# Side-chain replacements in a minibinder against an Alcaligenaceae phage protein

The target was a phage protein from Alcaligenaceae, or possibly one domain of it.

Target sequence: MFSLQEQTAILAHLNVRTERHGDEPAGGADLKISFTTGNGILSEFHPRLRHGLYKAEEAPNQAEMAVGEALTERIYADLIDRVRLKHDLKGAKVLIGFGLGGSSDIQMDPVDVDGFQAELHEGGSVTLTFRVKCHPTGEQVKKLHEVLGNEITISVTPAIEKQGALGLNLEPEAA

Starting minibinder sequence: SAELDAQLEAAKKEYKRLRQQVPPDDAEMLDLQNEFLMYLIDMREADEEQAKKLIAKMREVLAEMREVVAERKAQQ

The predicted pose of the binder on its target:
């Protein structure tokens, strides 16, 4: 189950669709969010993806490799640089922070989160990109535009986790 | 099997040829690429019967990729 807790990310794109008359209406918007992290995040989308795309680098000293599994070398580097991740989070909560906490944050609930892609890097990192489909206020659009292309913090809470995971099955079914 | 290995390498070669003809961020091509990738991953654990079925599925994906390439060229 994909979720984020105060992840540093880039607001890479802001696309606002508005329909208006006289007053400034709150229209739909798409936010593109991007951040780079370890390839372990691939396992949150599919159980075979991380090991399907990465392998351990050959090590000359096995004692130093005994601590853990480091999947730093790409498999299929000549075939695949990017994968589309088929997740669609309906009714999620998104919190965008600007480093000041509390009342300065933008909270959007409910929103839909989709468009997940992972760009694969040598060395074991991936750049994850996704889209937040939301209905921000005019003031929220202004704040988002002011940080476009810059770092923000983002939290993404899927709808099932908003209920405190009431013992329900958290694994995706027939998505 | 040497014949199945040759068929798999031919499929990978055709995949590369087709993929290079569409931008890397094309959503339809990325969906087809993802299908092809999952069959590649499954091949690593497949016995001979499963491998034949997976190669057939890869060829179906390649046919769809050829259609996408043709469609994109017609739009130029």
């Amino acid at each position: 189950m994909f979720s984020l807790q105060e992840q540093t990310a880039i607001l890479a794109h802001l696309n606002v669709r508005t329909e208006r008359h006289g007053d400034e209406p709150a229209g739909g918007a798409d936010l593109k969010i991007s951040f780079t992290t370890g390839n372990g995040i691939l396992s949150e989308f599919h159980p075979r993806l991380r090991h399907g795309l990465y392998k351990a680098e050959e090590a000359p000293n096995q004692a130093e490799m005994a601590v853990g599994e480091a999947l730093t070398e790409r498999i299929y580097a000549d075939l695949i640089d990017r994968v589309r991740l088929k997740h669609d989070l309906k009714g999620a909560k998104v919190l965008i922070g600007f480093g000041l906490g509390g009342s300065s944050d933008i909270q959007m609930d409910p929103v839909d989160v989709d468009g997940f892609q992972a760009e694969l890097h040598e060395g074991g990192s991936v750049t994850l990109t996704f889209r937040v489909k939301c209905h921000p206020t005019g003031e929220q659009v202004k704040k988002l535009h002011e940080v476009l292309g810059n770092e923000i913090t983002i939290s993404v809470t899927p709808a099932i986790e908003k209920q405190g995971a009431l013992g329900l099955n958290l694994e995706p079914e027939a998505a | 099997s040497a014949e199945l290995d040759a068929q798999l390498e031919a499929a990978k070669k055709e995949y590369k040829r087709l993929r290079q003809q569409v931008p890397p961020d094309d959503a339809e091509m990325l969906d087809l690429q993802n299908e092809f990738l999952m069959y590649l991953i499954d091949m690593r654990e497949a016995d001979e019967e499963q491998a034949k079925k997976l190669i057939a599925k890869m060829r179906e994906v390649l046919a769809e990729m050829r259609e996408v390439v043709a469609e994109r060229k017609a739009q130029q």

Every structure and binding effect we will look at was predicted by computation, and none was measured.

## Step 1: R44V

Let us begin on the binder's second helix, with R44V. The original arginine lay against the target's G52 and made a hydrogen bond to the target backbone at H51.

The modelled interaction got much weaker. Valine kept no steady contact with the target, and although the binder's I41 picked up the target's R48 and L49, that did not compensate. Presumably the short side chain could not reach across, and it had no hydrogen bond to offer. The starting design remained the current lead.

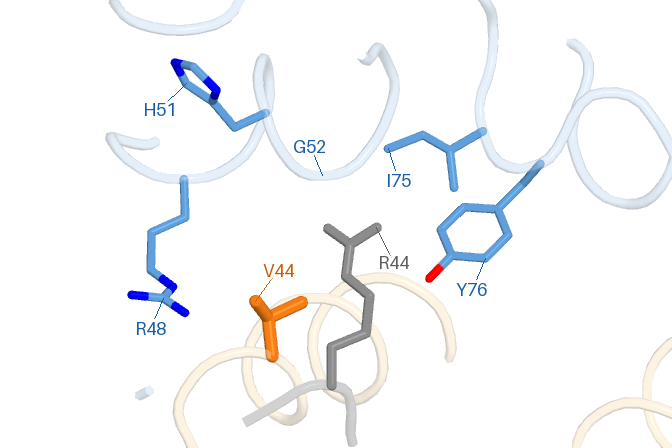
R44V near the target's R48, H51, G52, I75 and Y76, with the old side chain in gray, the new one in orange and target residues in blue. The close-ups each come from a single predicted structure, whose polar contacts are dashed; only those that persist from model to model count as bonds in the text.

## Step 2: R19N

Over on the first helix, R19N replaced an arginine that had no steady contact with the target.

The result was a predicted loss. Asparagine made no steady contact either, but things shifted elsewhere. The binder's Q33 lost its hydrogen bond to the backbone of the target's R82, and the binder's L37 traded the target's Y76 for V83. The cost may therefore have been indirect, though the contacts did not show how position 19 would cause it.

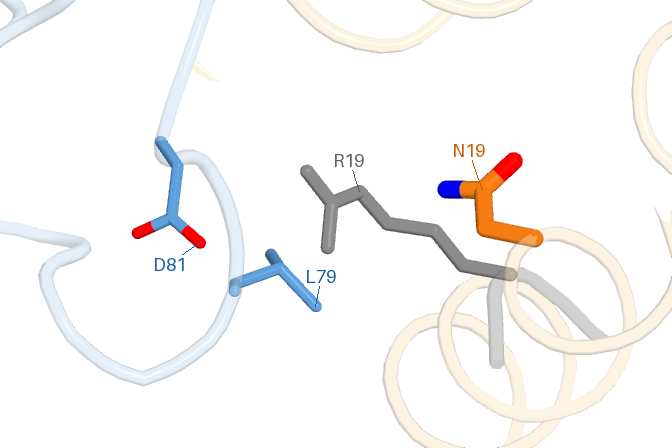
R19N, shown with the target's L79 and D81.

## Step 3: L40V

L40V shortened a leucine on the second helix that rested against the target's Y76.

Predicted affinity decreased sharply, and the binder could no longer be placed on the target with confidence, so we have no new contacts to inspect. Valine is hydrophobic too, but it is shorter and less comfortable in a helix. Either difference could have mattered.

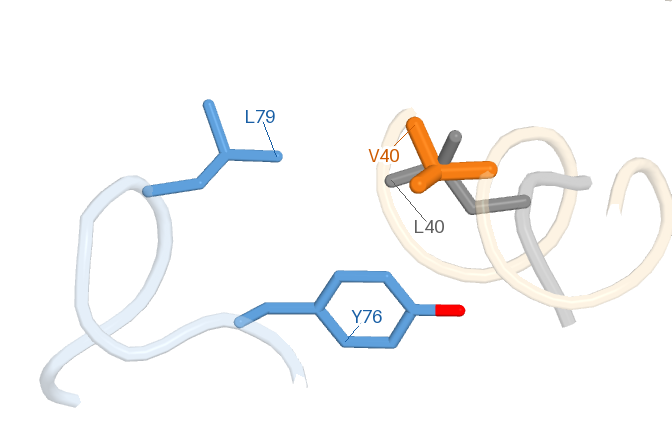
L40V beside the target's Y76 and L79.

## Step 4: Q33F

Now consider Q33F, earlier in the same helix. This glutamine touched the target's I80 and hydrogen-bonded to the target backbone at R82.

The variant underperformed the current lead in silico. Phenylalanine found no lasting partner, and the binder's L37 came away from the target's L53 and Y76. New contacts from the binder's K16 to the target's D78 backbone, and from the binder's R44 to the target's I75, were not enough. A likely reading is that exposed target backbone needs a polar partner here, which the ring could not be.

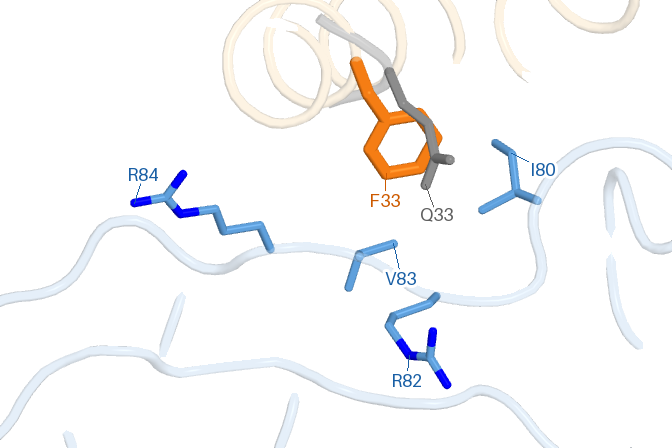
Q33F with the target's I80, R82, V83 and R84.

## Step 5: N34Y

Next door, N34Y put a tyrosine in place of an asparagine that only grazed the target's R84.

This was computed to be highly unfavorable, and no reliable binding arrangement emerged. The large ring may simply not have fitted between the helix and the target. A residue that makes little contact does not necessarily have room to grow.

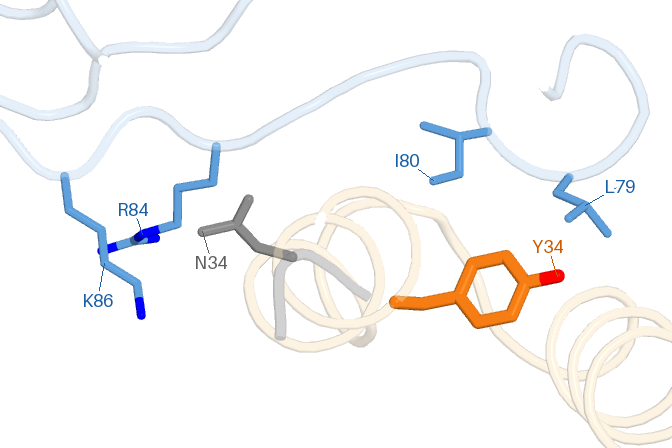
N34Y, with the variant laid onto the earlier design's pose, near the target's L79, I80, R84 and K86.

## Step 6: D42E

D42E lengthened an acidic side chain on the second helix by one carbon. The aspartate had formed a salt bridge with the target's R48.

The modelled interaction got weaker. Glutamate carried the same charge, yet it only brushed R48. This suggests that the bridge depended on geometry as well as charge, with the shorter side chain holding its carboxylate in a better place.

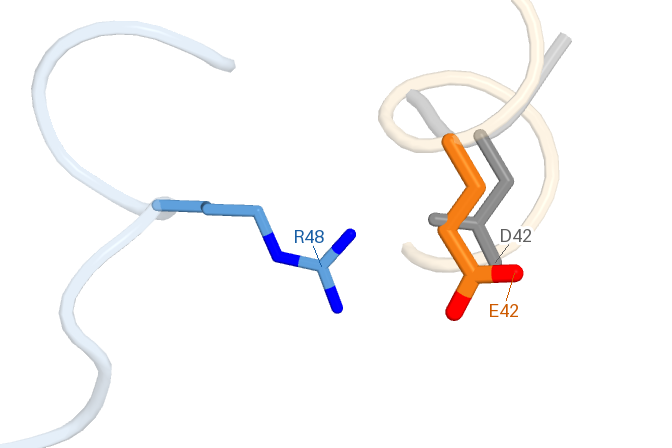
D42E and the target's R48.

## Step 7: I41F

With I41F, an aromatic ring replaced an isoleucine on the second helix that touched the target's G52.

Predicted affinity increased. Phenylalanine kept G52 and also reached the target's R48, L53 and Y76, while the binder's R44 gained a hydrogen bond to the G52 backbone. Glycine has no side chain, so it plausibly left a hollow that a broad ring could cover better than isoleucine. I41F was carried forward into the current lead.

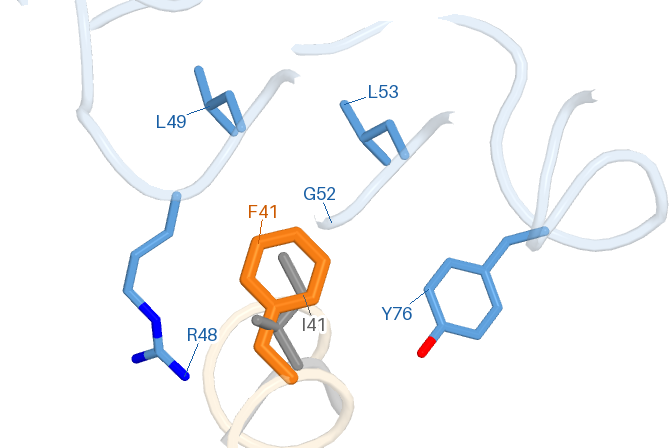
I41F among the target's R48, L49, G52, L53 and Y76.

## Step 8: D42W

D42W brings us back to the aspartate that paired with the target's R48, this time exchanged for tryptophan.

A large predicted loss followed. Tryptophan made no steady target contact. The binder's F41 lost the target's L53 and Y76, and the binder's M38 lost the target's H46. The binder's E45 did take up a salt bridge with R48, and its K16 met the target's D78, but neither rescued the design. Together with D42E, this pointed to a preference for the aspartate's own bridge.

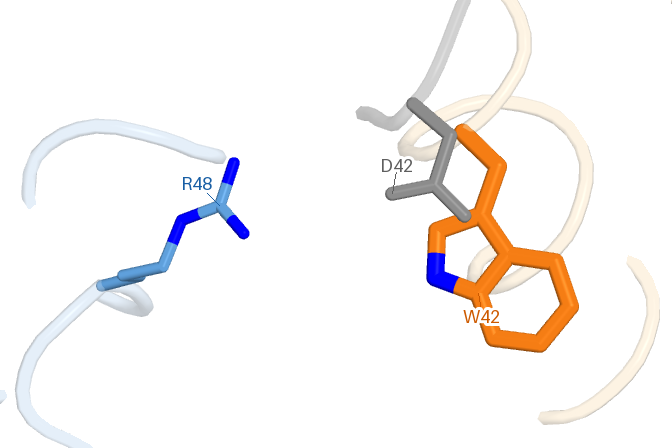
D42W next to the target's R48.

## Step 9: F41R

F41R exchanged the newly installed ring for arginine. That ring had been touching the target's R48, G52, L53 and Y76.

The modelled interaction became far weaker, leaving the binder's placement uncertain. Arginine probably gave up the ring's nonpolar packing while bringing a positive charge close to the target's R48. The current lead kept F41.

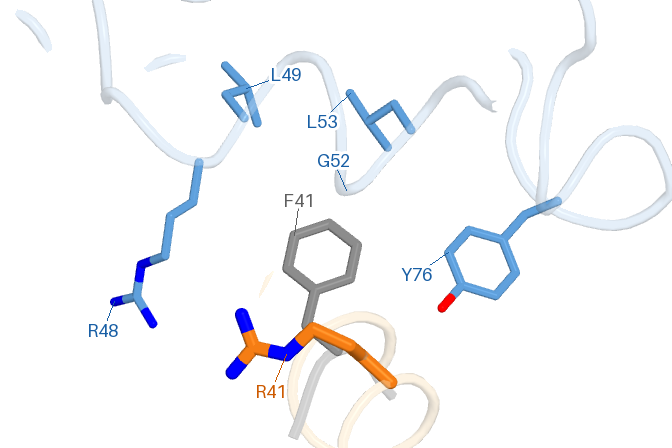
F41R with the target's R48, L49, G52, L53 and Y76.

## Step 10: M38F

About one helical turn back, M38F replaced a methionine that leaned on the target's H46.

This variant outperformed the current lead in silico. Phenylalanine retained H46 and added the target's R48 and L49, and farther along the interface the binder's A27 settled against the target's R84. The rigid ring likely covered this patch more fully than the slender, flexible methionine. The current lead now carried M38F/I41F.

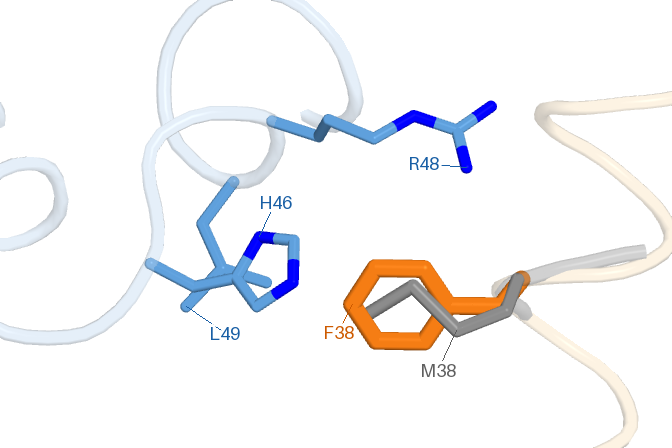
M38F beside the target's H46, R48 and L49.

## Step 11: E64K

E64K reversed a charge on the third helix, where the glutamate had no steady contact with the target.

Predicted affinity was essentially unchanged. Lysine made no contact either, as we might expect so far from the interface, and the replacement was not kept.

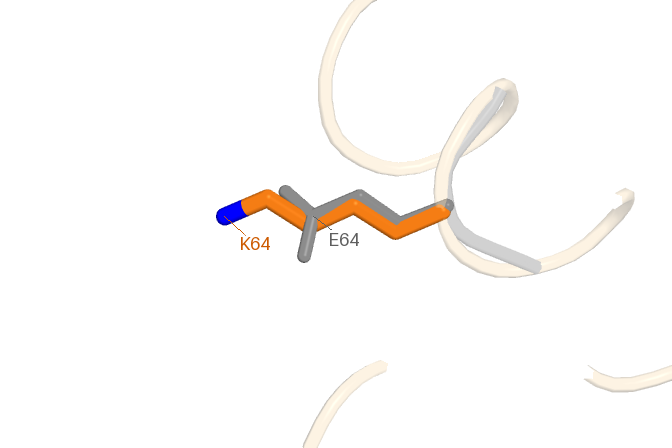
E64K, with no target residue close enough to be drawn.

## Step 12: L40K

L40K placed a lysine on the second helix, at the leucine that lay against the target's Y76.

The replacement was computed to be strongly unfavorable, with no dependable model of the complex. Lysine is long enough and suits a helix, but its charge may have been costly to bury. Since valine had also fared badly, this position appeared to need both the shape and the nonpolar character of leucine.

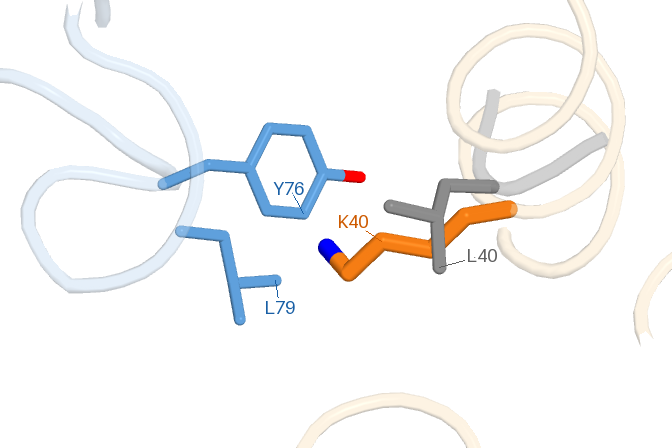
L40K, with the variant laid onto the earlier design's pose, near the target's Y76 and L79.

## Step 13: R44K

R44K swapped one positive side chain for another. In the current lead, the arginine lay against the target's G52, I75 and Y76, with hydrogen bonds to Y76 and the G52 backbone.

The modelled interaction stayed about as strong. Yet lysine only skimmed the target's H51, G52, I75 and Y76, so the contacts do not readily explain the tie. Recall that valine was very costly here, although in the starting design. Perhaps length or positive charge mattered more than the particular hydrogen bonds. R44 stayed.

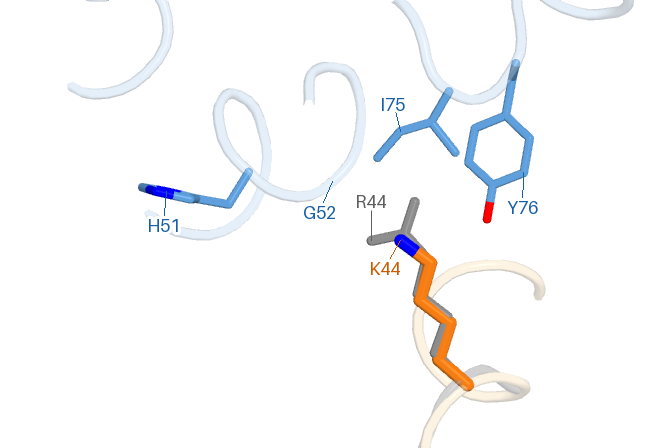
R44K with the target's H51, G52, I75 and Y76.

## Step 14: Y15A

Back on the first helix, Y15A cut a tyrosine down to alanine. The tyrosine had rested on the target's L79 and hydrogen-bonded to that residue's backbone.

The outcome was a predicted gain. Alanine hardly reached L79, but the binder's K16 now lay against the target's D78 and hydrogen-bonded to its backbone. The binder's R19 also came near the target's R82, a pairing of like charges that is unlikely to have helped. Removing the ring may have let the helix settle more favorably, though that is only an inference. The current lead became Y15A/M38F/I41F.

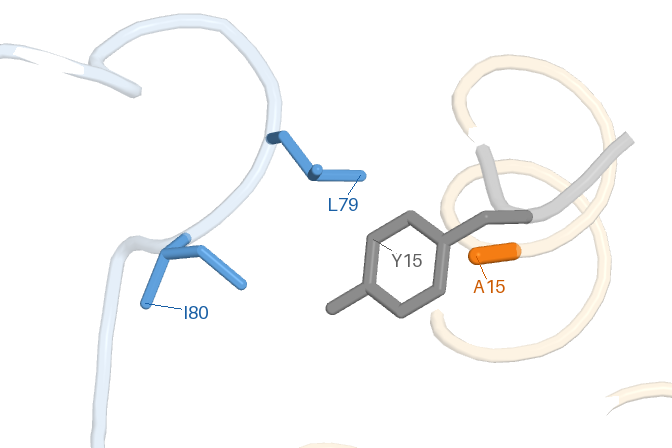
Y15A near the target's L79 and I80.

## Step 15: A27E

A27E introduced an acid near the start of the second helix, where alanine touched the target's R84.

There was no clear predicted gain or loss. Glutamate kept that contact and formed salt bridges with the target's R84 and R131. Why would those bring no benefit? One possibility is that the attraction only repaid the cost of stripping water from the charges and fixing a flexible side chain. The current lead retained alanine.

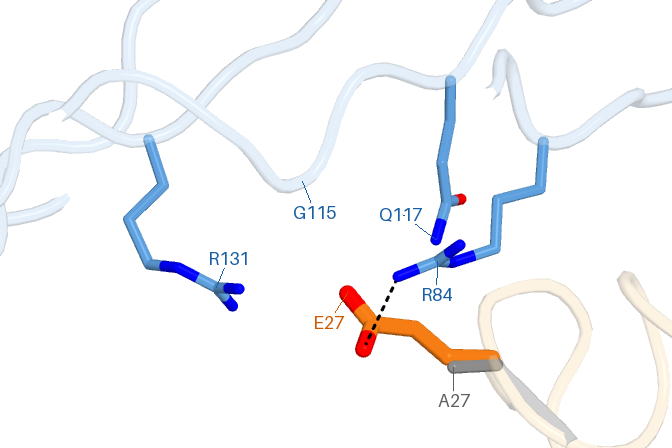
A27E with the target's R84, G115, Q117 and R131.

## Step 16: D25L

D25L changed a residue in the loop between the first two helices. The aspartate had used its backbone to hydrogen-bond to the target's Q117.

In silico, the variant performed about level with the current lead. Leucine lay against the target's R82, and the bond to Q117 was gone. One modest contact seems to have stood in for another, and the replacement was not adopted.

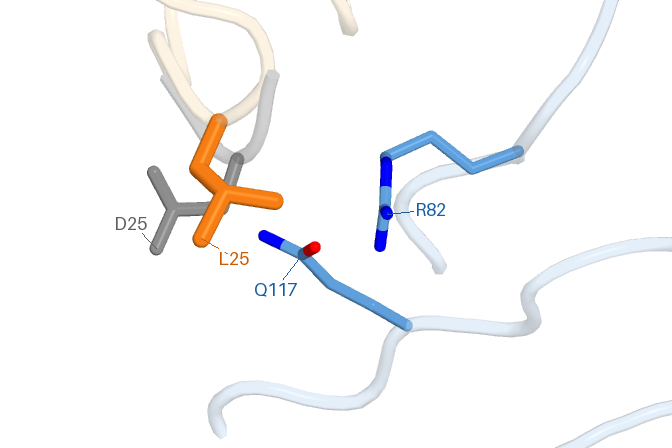
D25L with the target's R82 and Q117.

## The final design and what this target wants

The best design overall was Y15A/M38F/I41F. It far outperformed the starting design in silico, and its interface was predicted with confidence.

Final sequence: SAELDAQLEAAKKEAKRLRQQVPPDDAEMLDLQNEFLFYLFDMREADEEQAKKLIAKMREVLAEMREVVAERKAQQ

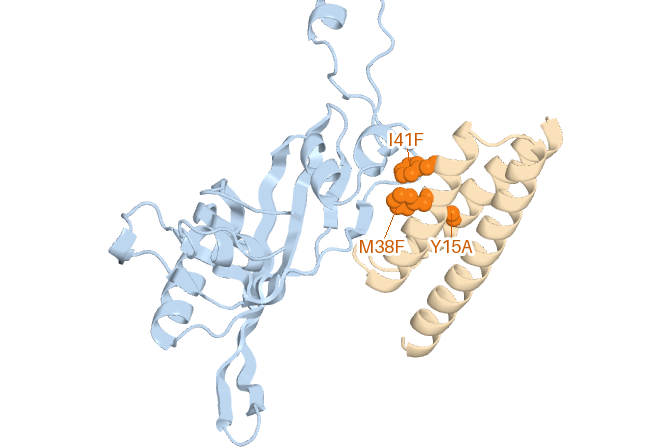
The whole final complex, with the target in pale blue, the binder in pale orange and the side chains of Y15A/M38F/I41F as orange spheres.

So what should we take away? The predictions favored a nonpolar face on the binder's second helix. L37 lay against the target's L53, Y76 and I80, and L40 against Y76. Phenylalanines at binder positions 38 and 41, each a predicted gain in its own step, spread over the target's H46, R48, L49, G52, L53 and Y76.

Around that face, the predictions favored well-matched polar residues on the binder: glutamine at 33 for the target's R82 backbone, aspartate at 42 for its R48, and a long, positive side chain at 44. The binder's compact N34 ended up hydrogen-bonded to the backbone of the target's R84, and its D31 formed a salt bridge with that arginine, although D31 and L37 were never varied. On the first helix, alanine was preferred to tyrosine at 15, and arginine to asparagine at 19.

The predictions argued against positive charge at binder positions 40 and 41, valine at 40 or 44, aromatic bulk at 33, 34 or 42, and even a slightly longer acid at 42. Extra salt bridges from position 27 made no clear difference. Aromatic rings were favored where they extended existing nonpolar packing and left the neighboring polar contacts in place.